# Substitutions in a minibinder against glycine cleavage system H protein

The target is the glycine cleavage system H protein of Chromohalobacter salexigens.

Target sequence: MSHIPANLRYTDSHEWVLDNGDGTVTIGITDHAQEALGDVVFVELPETGRELDAGEEFGVIESVKAASDLYLPLSGEIIAVNESLEDAPETVNDNPYEDGWIIKLKLAEPEALESLLDATAYDALVSAEED

Starting binder sequence: SPPNLEGLSKRERDRVLWNWEKRERRARTAGSQERLQSLQERIEAASGGERRRLEAEMERVKALHRAAA

Modelled complex:
Amino acid sequence: MSHIPANLRYTDSHEWVLDNGDGTVTIGITDHAQEALGDVVFVELPETGRELDAGEEFGVIESVKAASDLYLPLSGEIIAVNESLEDAPETVNDNPYEDGWIIKLKLAEPEALESLLDATAYDALVSAEED
Amino acid sequence: SPPNLEGLSKRERDRVLWNWEKRERRARTAGSQERLQSLQERIEAASGGERRRLEAEMERVKALHRAAA
């Protein structure tokens, strides 16, 4: 069973979102997503300063098996990218919820966090896909 | 040959560059992506010394893939 932290929000495309508490969030992919991808070999990171809408592609994760597009969970501005993934993309596999974060976003509408799945809803989604 | 960005807003320019860079990188890495997939399948079927040798080659190809990206 993949690990699903109770304190995060989630998307149906397997991104997690940490509310940093100051109108910004940190975003990565879930343990379920990294297991399904296999060994990550490259991460396409966006430039900081890009303004994007919820549902737009912000990046790509490439593995030995496939490439997977990354979708922005909430509208906002990219304020940071995890540059360590350029040299060590396997961090996404090894530590997806902490060192393996991908971007930080300044939210256009902080209240939009309420629209995302909580851990219980995400767990139900993952369980249904595995069946 | 970067795309023509004249007259575009910042948002439009950023989107156009993102899509162009993604397409260019995919072209540069298509060969190594095929090698990675083939190596992964062979590693899954192998054991012992053969598997260790293939895993070492996989790490070399991962590095080449990143360099080409």

All structures and binding outcomes here are computed predictions, and none is measured.

## R25Q and A69L

R25Q and A69L on the binder: predicted binding is far down against the starting design, the first baseline. Binder R25 forms a salt bridge with target E44, and both R25 and A69 rest against target F42. The mutant has no reliable bound pose. Loss of the charge pair is a plausible cause, though the larger leucine may also contribute.

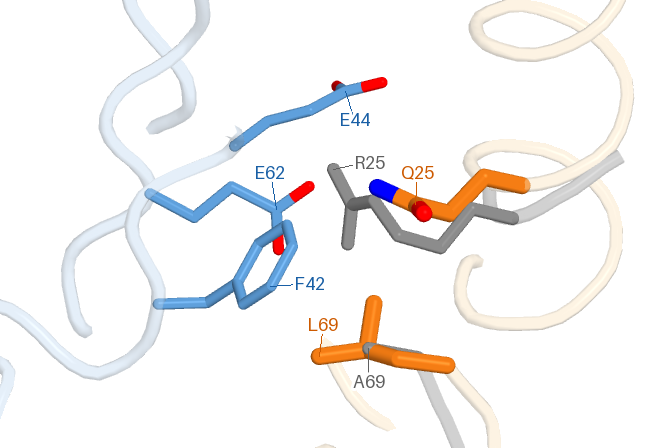
R25Q and A69L near target F42, E44 and E62, with old side chains in gray, new ones in orange and target residues in blue. Dashes in these pictures mark polar contacts in a single prediction; the text goes by what most predictions agree on, which may be fewer bonds.

## R15N and L36I

The R15N/L36I mutant is predicted to be about as good a binder as the baseline, which is retained. In binder helix 1, N15 makes a hydrogen bond to target R50, which R15 only grazes. I36 keeps the leucine's contact with target V64 but loses V41. These small changes may offset each other, or may both matter little.

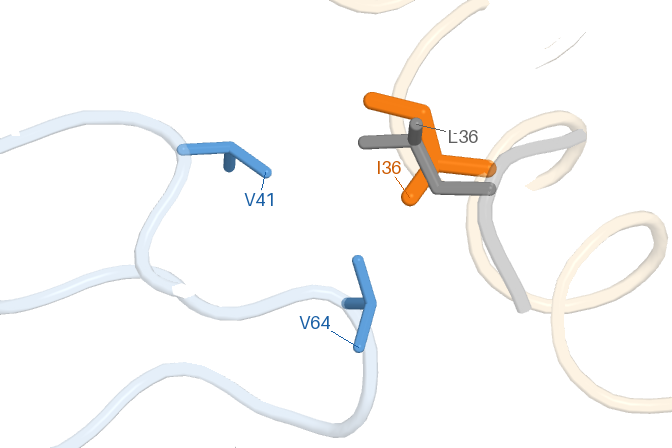
L36I beside target V41 and V64.

## W18D and Q37V

The W18D/Q37V form is predicted to grip the target far less tightly than the baseline. Binder W18, in helix 1, lies against target E44, L45, R50, E57, F58 and G59 and hydrogen-bonds to E57. Aspartate offers only a salt bridge to R50, probably a poor exchange for the broad ring. Binder V37 still touches target K65 but loses the glutamine's hydrogen bond to its backbone.

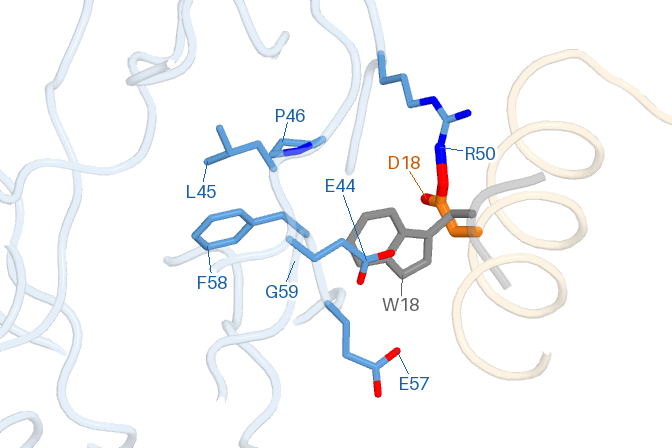
W18D among target E44, L45, R50, E57, F58 and G59.

## E21R

Following E21R, predicted affinity increases over the baseline. Binder E21, in helix 1, has no consistent contact, while arginine just reaches target E44 and E47. With so little direct contact, the likely benefit is electrostatic, as a positive charge replaces a negative one near two carboxylates. This mutant becomes the baseline.

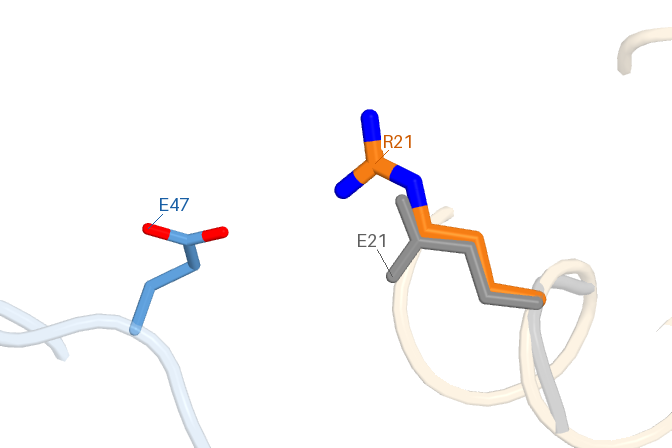
E21R near target E47.

## R25E

R25E on the binder: computed binding falls far below the baseline. The arginine's packing against target F42 and its salt bridge with E44 give way to a complex that cannot be placed with confidence. This single substitution shows that position 25 matters by itself, presumably because glutamate turns attraction to E44 into repulsion.

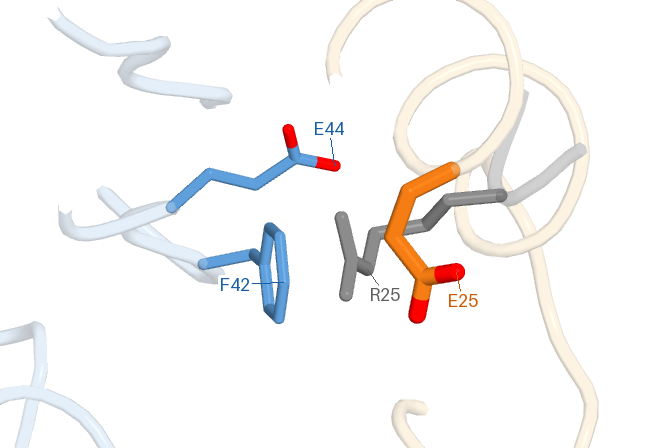
R25E beside target F42 and E44.

## R15A and R21D

The R15A/R21D mutant is predicted to be a worse binder than the baseline. Binder position 15 grazes target R50 with either side chain. D21 stays at the edge of target E44 but no longer reaches E47, and binder R66 loses a hydrogen bond to the backbone of target V41. Returning a negative charge to position 21 is the likelier cause, given the result for E21R.

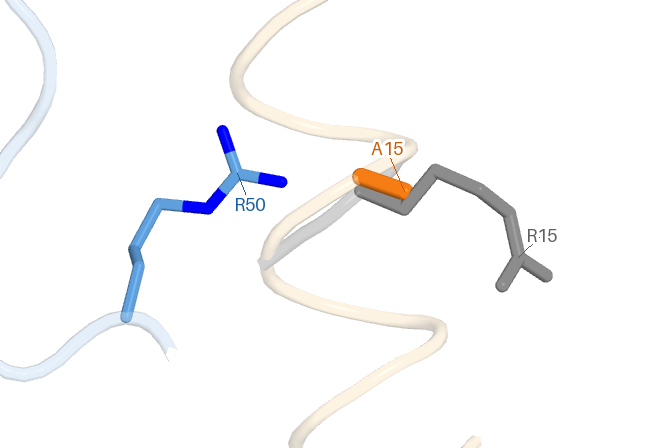
R15A near target R50.

## D14G and R15W

The D14G/R15W form is expected to hold the target much less tightly than the baseline. Binder W15 gains packing against target E56 and E57, but G14 retains little of the aspartate's contact with target R50. Nearby, binder K10 loses its hydrogen bond to the backbone of target G49, and W18 loses packing against target L45 and E57. Glycine may loosen helix 1, or the new ring may shift it.

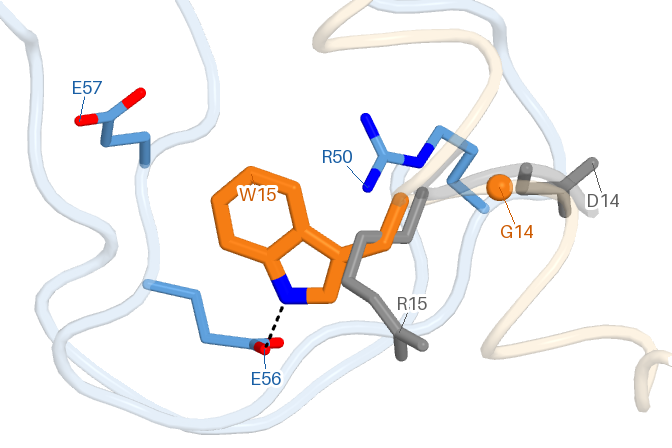
D14G and R15W with target R50, E56 and E57.

## L36M and K62Q

Following L36M and K62Q, modelled affinity decreases sharply from the baseline. Binder L36 sits against target V41 and V64, while K62, in helix 2, touches V41 and pairs with target D39. No dependable pose emerges for the mutant. Neutral glutamine cannot keep the salt bridge, which may explain part of the loss, but neither substitution is tested alone.

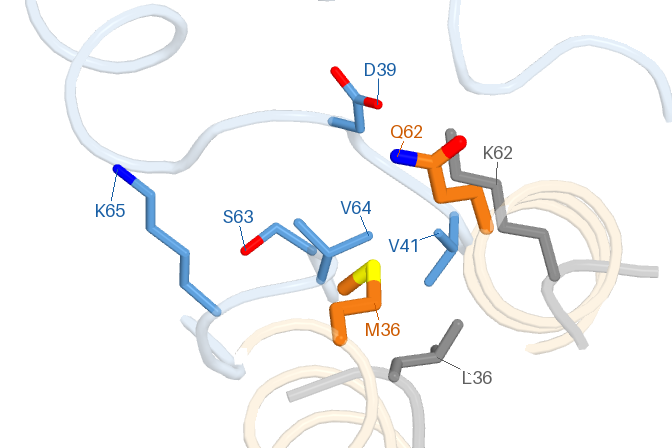
L36M and K62Q laid onto the earlier design's pose, near target D39, V41 and V64.

## R66S

R66S on the binder: predicted binding is about flat, and the baseline stays. In helix 2, serine keeps the arginine's hydrogen bond to the backbone of target V41 but gives up contact with P89. Binder W18 also loses packing against target E57. The length and charge of R66 appear dispensable.

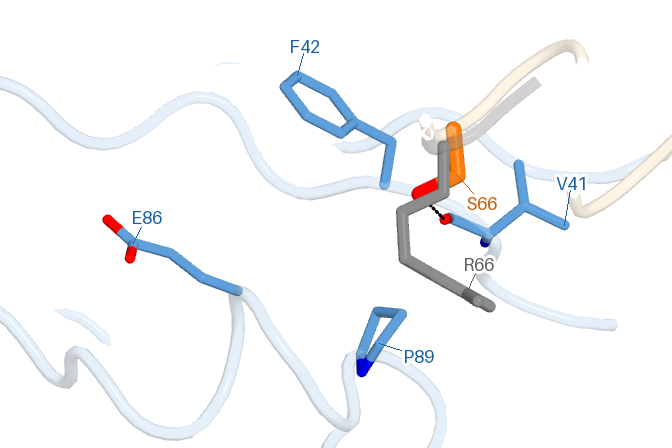
R66S near target V41, F42, E86 and P89.

## R25F and R66W

The R25F/R66W mutant is predicted to be a far worse binder than the baseline. Its pose is too uncertain to assign contacts. Phenylalanine at binder position 25 could in principle pack against target F42, but cannot pair with E44, so the result fits a need for positive charge there. Tryptophan may also be too bulky for the place R66 occupies beside target V41 and P89.

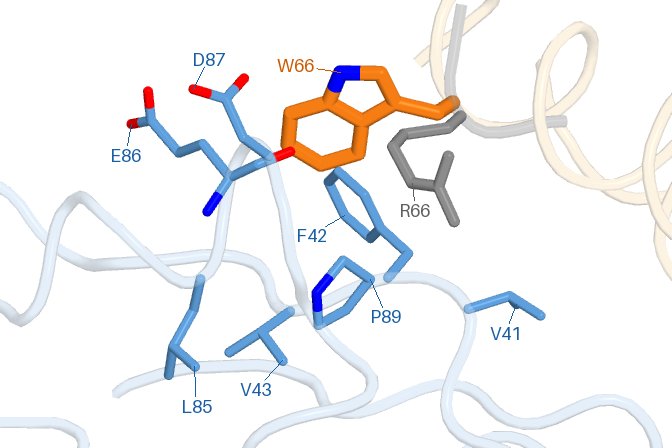
R66W among target V41, F42, E86 and P89.

## D14F and L36M

The D14F/L36M form is predicted to grip the target less tightly than the baseline. The direct contacts do not explain this, since binder F14 still meets target R50 and M36 still meets V41 and V64. Elsewhere, binder K62 and R66 gain packing against target V64 and V41, respectively. However, binder K10 loses its bond to target G49, and W18 loses its contact with target L45 and its hydrogen bond to E57, suggesting that helix 1 is less well seated.

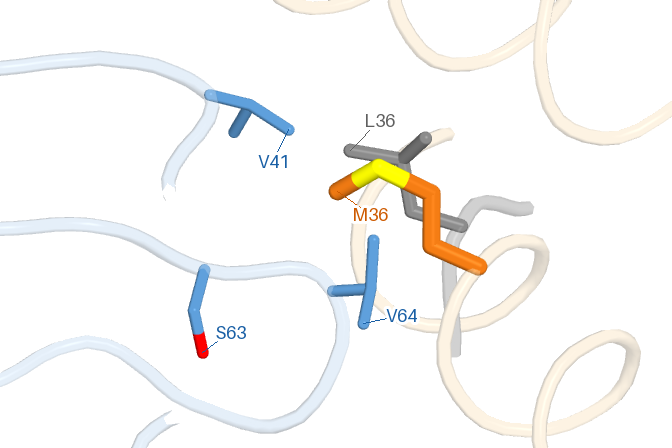
L36M beside target V41, S63 and V64.

## R11F and Q40K

Following R11F and Q40K, predicted affinity drops far below the baseline. In helix 1, binder R11 forms salt bridges with target D53 and E56, and Q40 leans on target V64. The mutant has no trustworthy pose. Phenylalanine cannot pair with the acids, and lysine brings a charge beside a nonpolar valine, so either could be responsible.

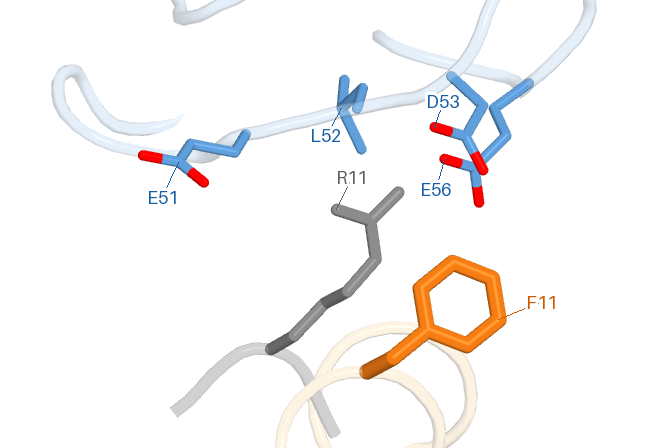
R11F near target E51, L52, D53 and E56.

## Q33L and L36N

Q33L and L36N on the binder: modelled binding is far down against the baseline. Binder Q33, in helix 1, hydrogen-bonds to the backbone of target S63, and L36 covers target V41 and V64. The mutant cannot be positioned reliably. Polar asparagine seems a poor match for the valines, although its effect is not separated from that of Q33L.

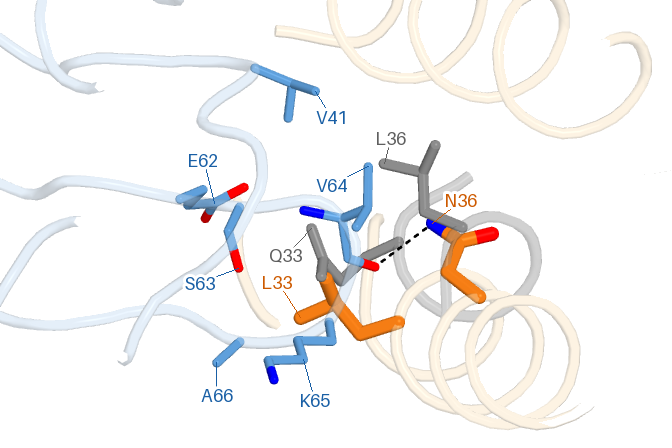
Q33L and L36N with target V41, S63, V64 and A66.

## K10Y

The K10Y mutant is predicted to bind about as well as the baseline and is not carried forward. Tyrosine loses the lysine's hydrogen bond to the backbone of target G49 and finds no lasting contact. Binder W18 loses its hydrogen bond and packing with target E57, and K22 its packing there. These interactions therefore seem minor, and their loss alone is unlikely to explain the earlier declines.

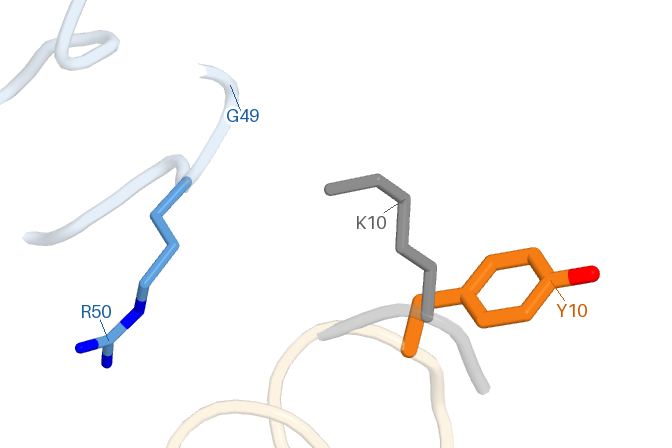
K10Y near target G49 and R50.

## K10S and W18R

The K10S/W18R form is expected to grip the target less tightly than the baseline. Binder S10 loses contact with the target, a loss tolerated in K10Y. R18 is the likelier problem, replacing the tryptophan's broad packing with a positive charge close to target R50. Binder Q33 gains a hydrogen bond to the backbone of target V64, while K22 loses packing against target E57 and R66 its bond to target V41.

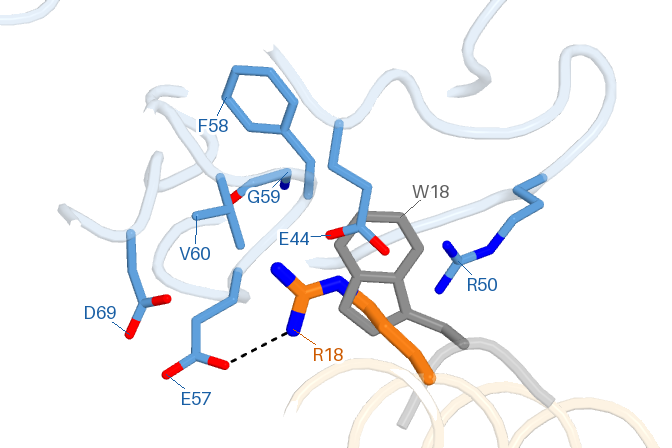
W18R among target E44, R50, E57, F58 and G59.

## W18N

Following W18N, computed affinity decreases greatly relative to the baseline. Asparagine touches only target R50, whereas tryptophan spans E44, L45, E57, F58 and G59. Binder K22 also loses packing against E57. This substitution isolates position 18 and suggests that a small polar side chain cannot replace the surface of the indole ring.

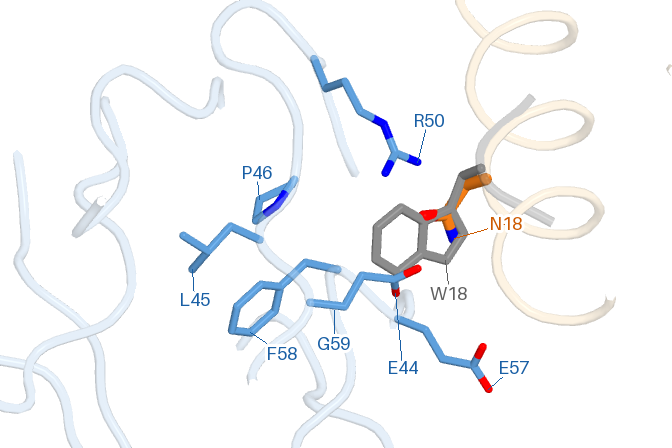
W18N with target E44, L45, R50, E57, F58 and G59.

## N19E and Q33F

N19E and Q33F on the binder: predicted binding is up against the baseline. F33 trades a hydrogen bond to the backbone of target S63 for packing against A66 and A67, whose small nonpolar side chains plausibly suit a flat ring. Binder N19 has no steady partner, and E19 sits near the like charge of target E57, so Q33F seems the likelier source of the gain, though it is not tested alone. Binder K22 gains contact with target E44, and R66 loses its bond to target V41. Both substitutions enter the baseline.

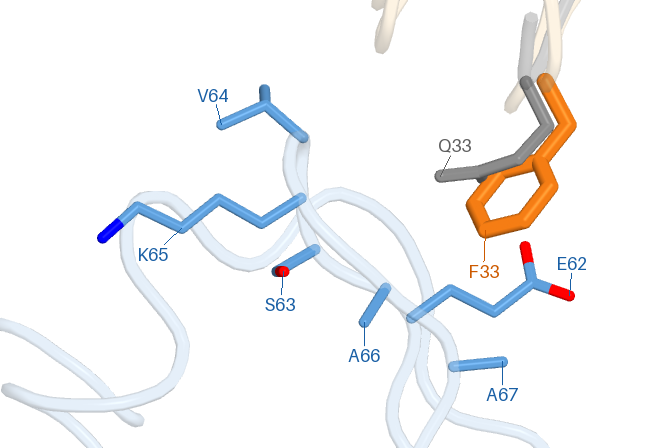
Q33F beside target E62, S63, A66 and A67.

## R26V and Q37I

The R26V/Q37I mutant is predicted to be a better binder than the baseline. In helix 1, binder R26 only brushes target V60 and E62, and valine makes no regular contact. I37 loses the hydrogen bond to the backbone of target K65 but still lies against that residue, perhaps suiting its aliphatic stem. Binder R11 gains contact with target E51, E19 is no longer close to target E57, and H65 loses packing against target V41. The contacts do not single out a cause. Both substitutions are carried forward.

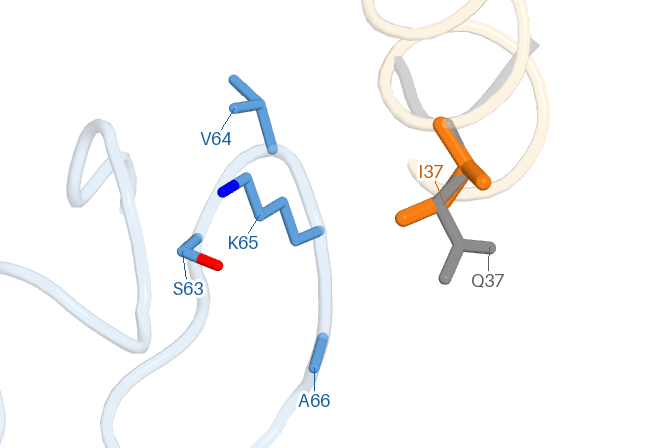
Q37I beside target S63, V64, K65 and A66.

## K22N and F33P

The K22N/F33P form is predicted to hold the target far less tightly than the baseline. Binder K22 forms salt bridges with target E57 and D69 and lies against E44 and V60, while F33 covers target E62, A66 and A67. The mutant yields no convincing pose. Asparagine removes the charge, and proline removes the aromatic ring and may distort helix 1, so both could contribute.

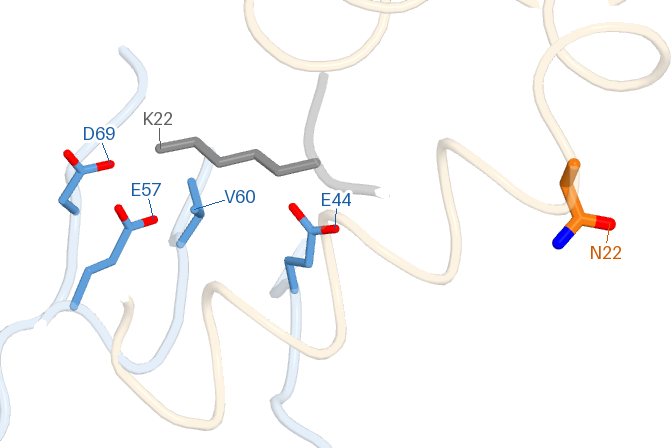
K22N laid onto the earlier design's pose, near target E44, E57, V60 and D69.

## N19E, E21R, R26V, Q33F and Q37I together

The best design overall carries these five substitutions. It is predicted to bind far better than the starting design, and its interface is modelled with confidence.

Final binder sequence: SPPNLEGLSKRERDRVLWEWRKRERVARTAGSFERLISLQERIEAASGGERRRLEAEMERVKALHRAAA

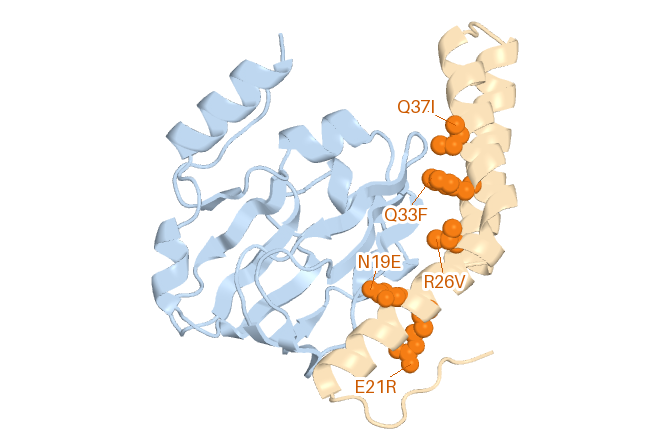
The final complex, with the target in pale blue, the binder in pale orange and side chains that differ from the start as orange spheres.

The predictions favor a binder that combines an aromatic anchor with positive charges facing this acidic target. Binder W18 is the anchor, spreading across target E44 to P46, R50 and E57 to G59. Arginine is favored at binder position 25, where it packs against target F42 and pairs with E44 and E62, and at position 21, where it pairs with target E47 in the final model. Single substitutions support all three choices. Salt bridges from binder R11 to target D53, K22 to E57 and D69, and K62 to D39 also appear worth keeping, although that evidence comes from double mutants.

Farther along helix 1, the predictions favor nonpolar side chains: phenylalanine at 33 against target A66 and A67, leucine or isoleucine at 36 by the target's V41 and V64 patch, and isoleucine at 37 against target K65. These preferences also rest on paired substitutions. Binder positions 10 and 66 are more permissive, accepting tyrosine and serine, respectively.

The predictions disfavor small or charged replacements for binder W18, acids at 21 or 25, and removal of the charge at 25. A polar residue at 36, and glycine or proline within the binding helix, are probably best avoided as well.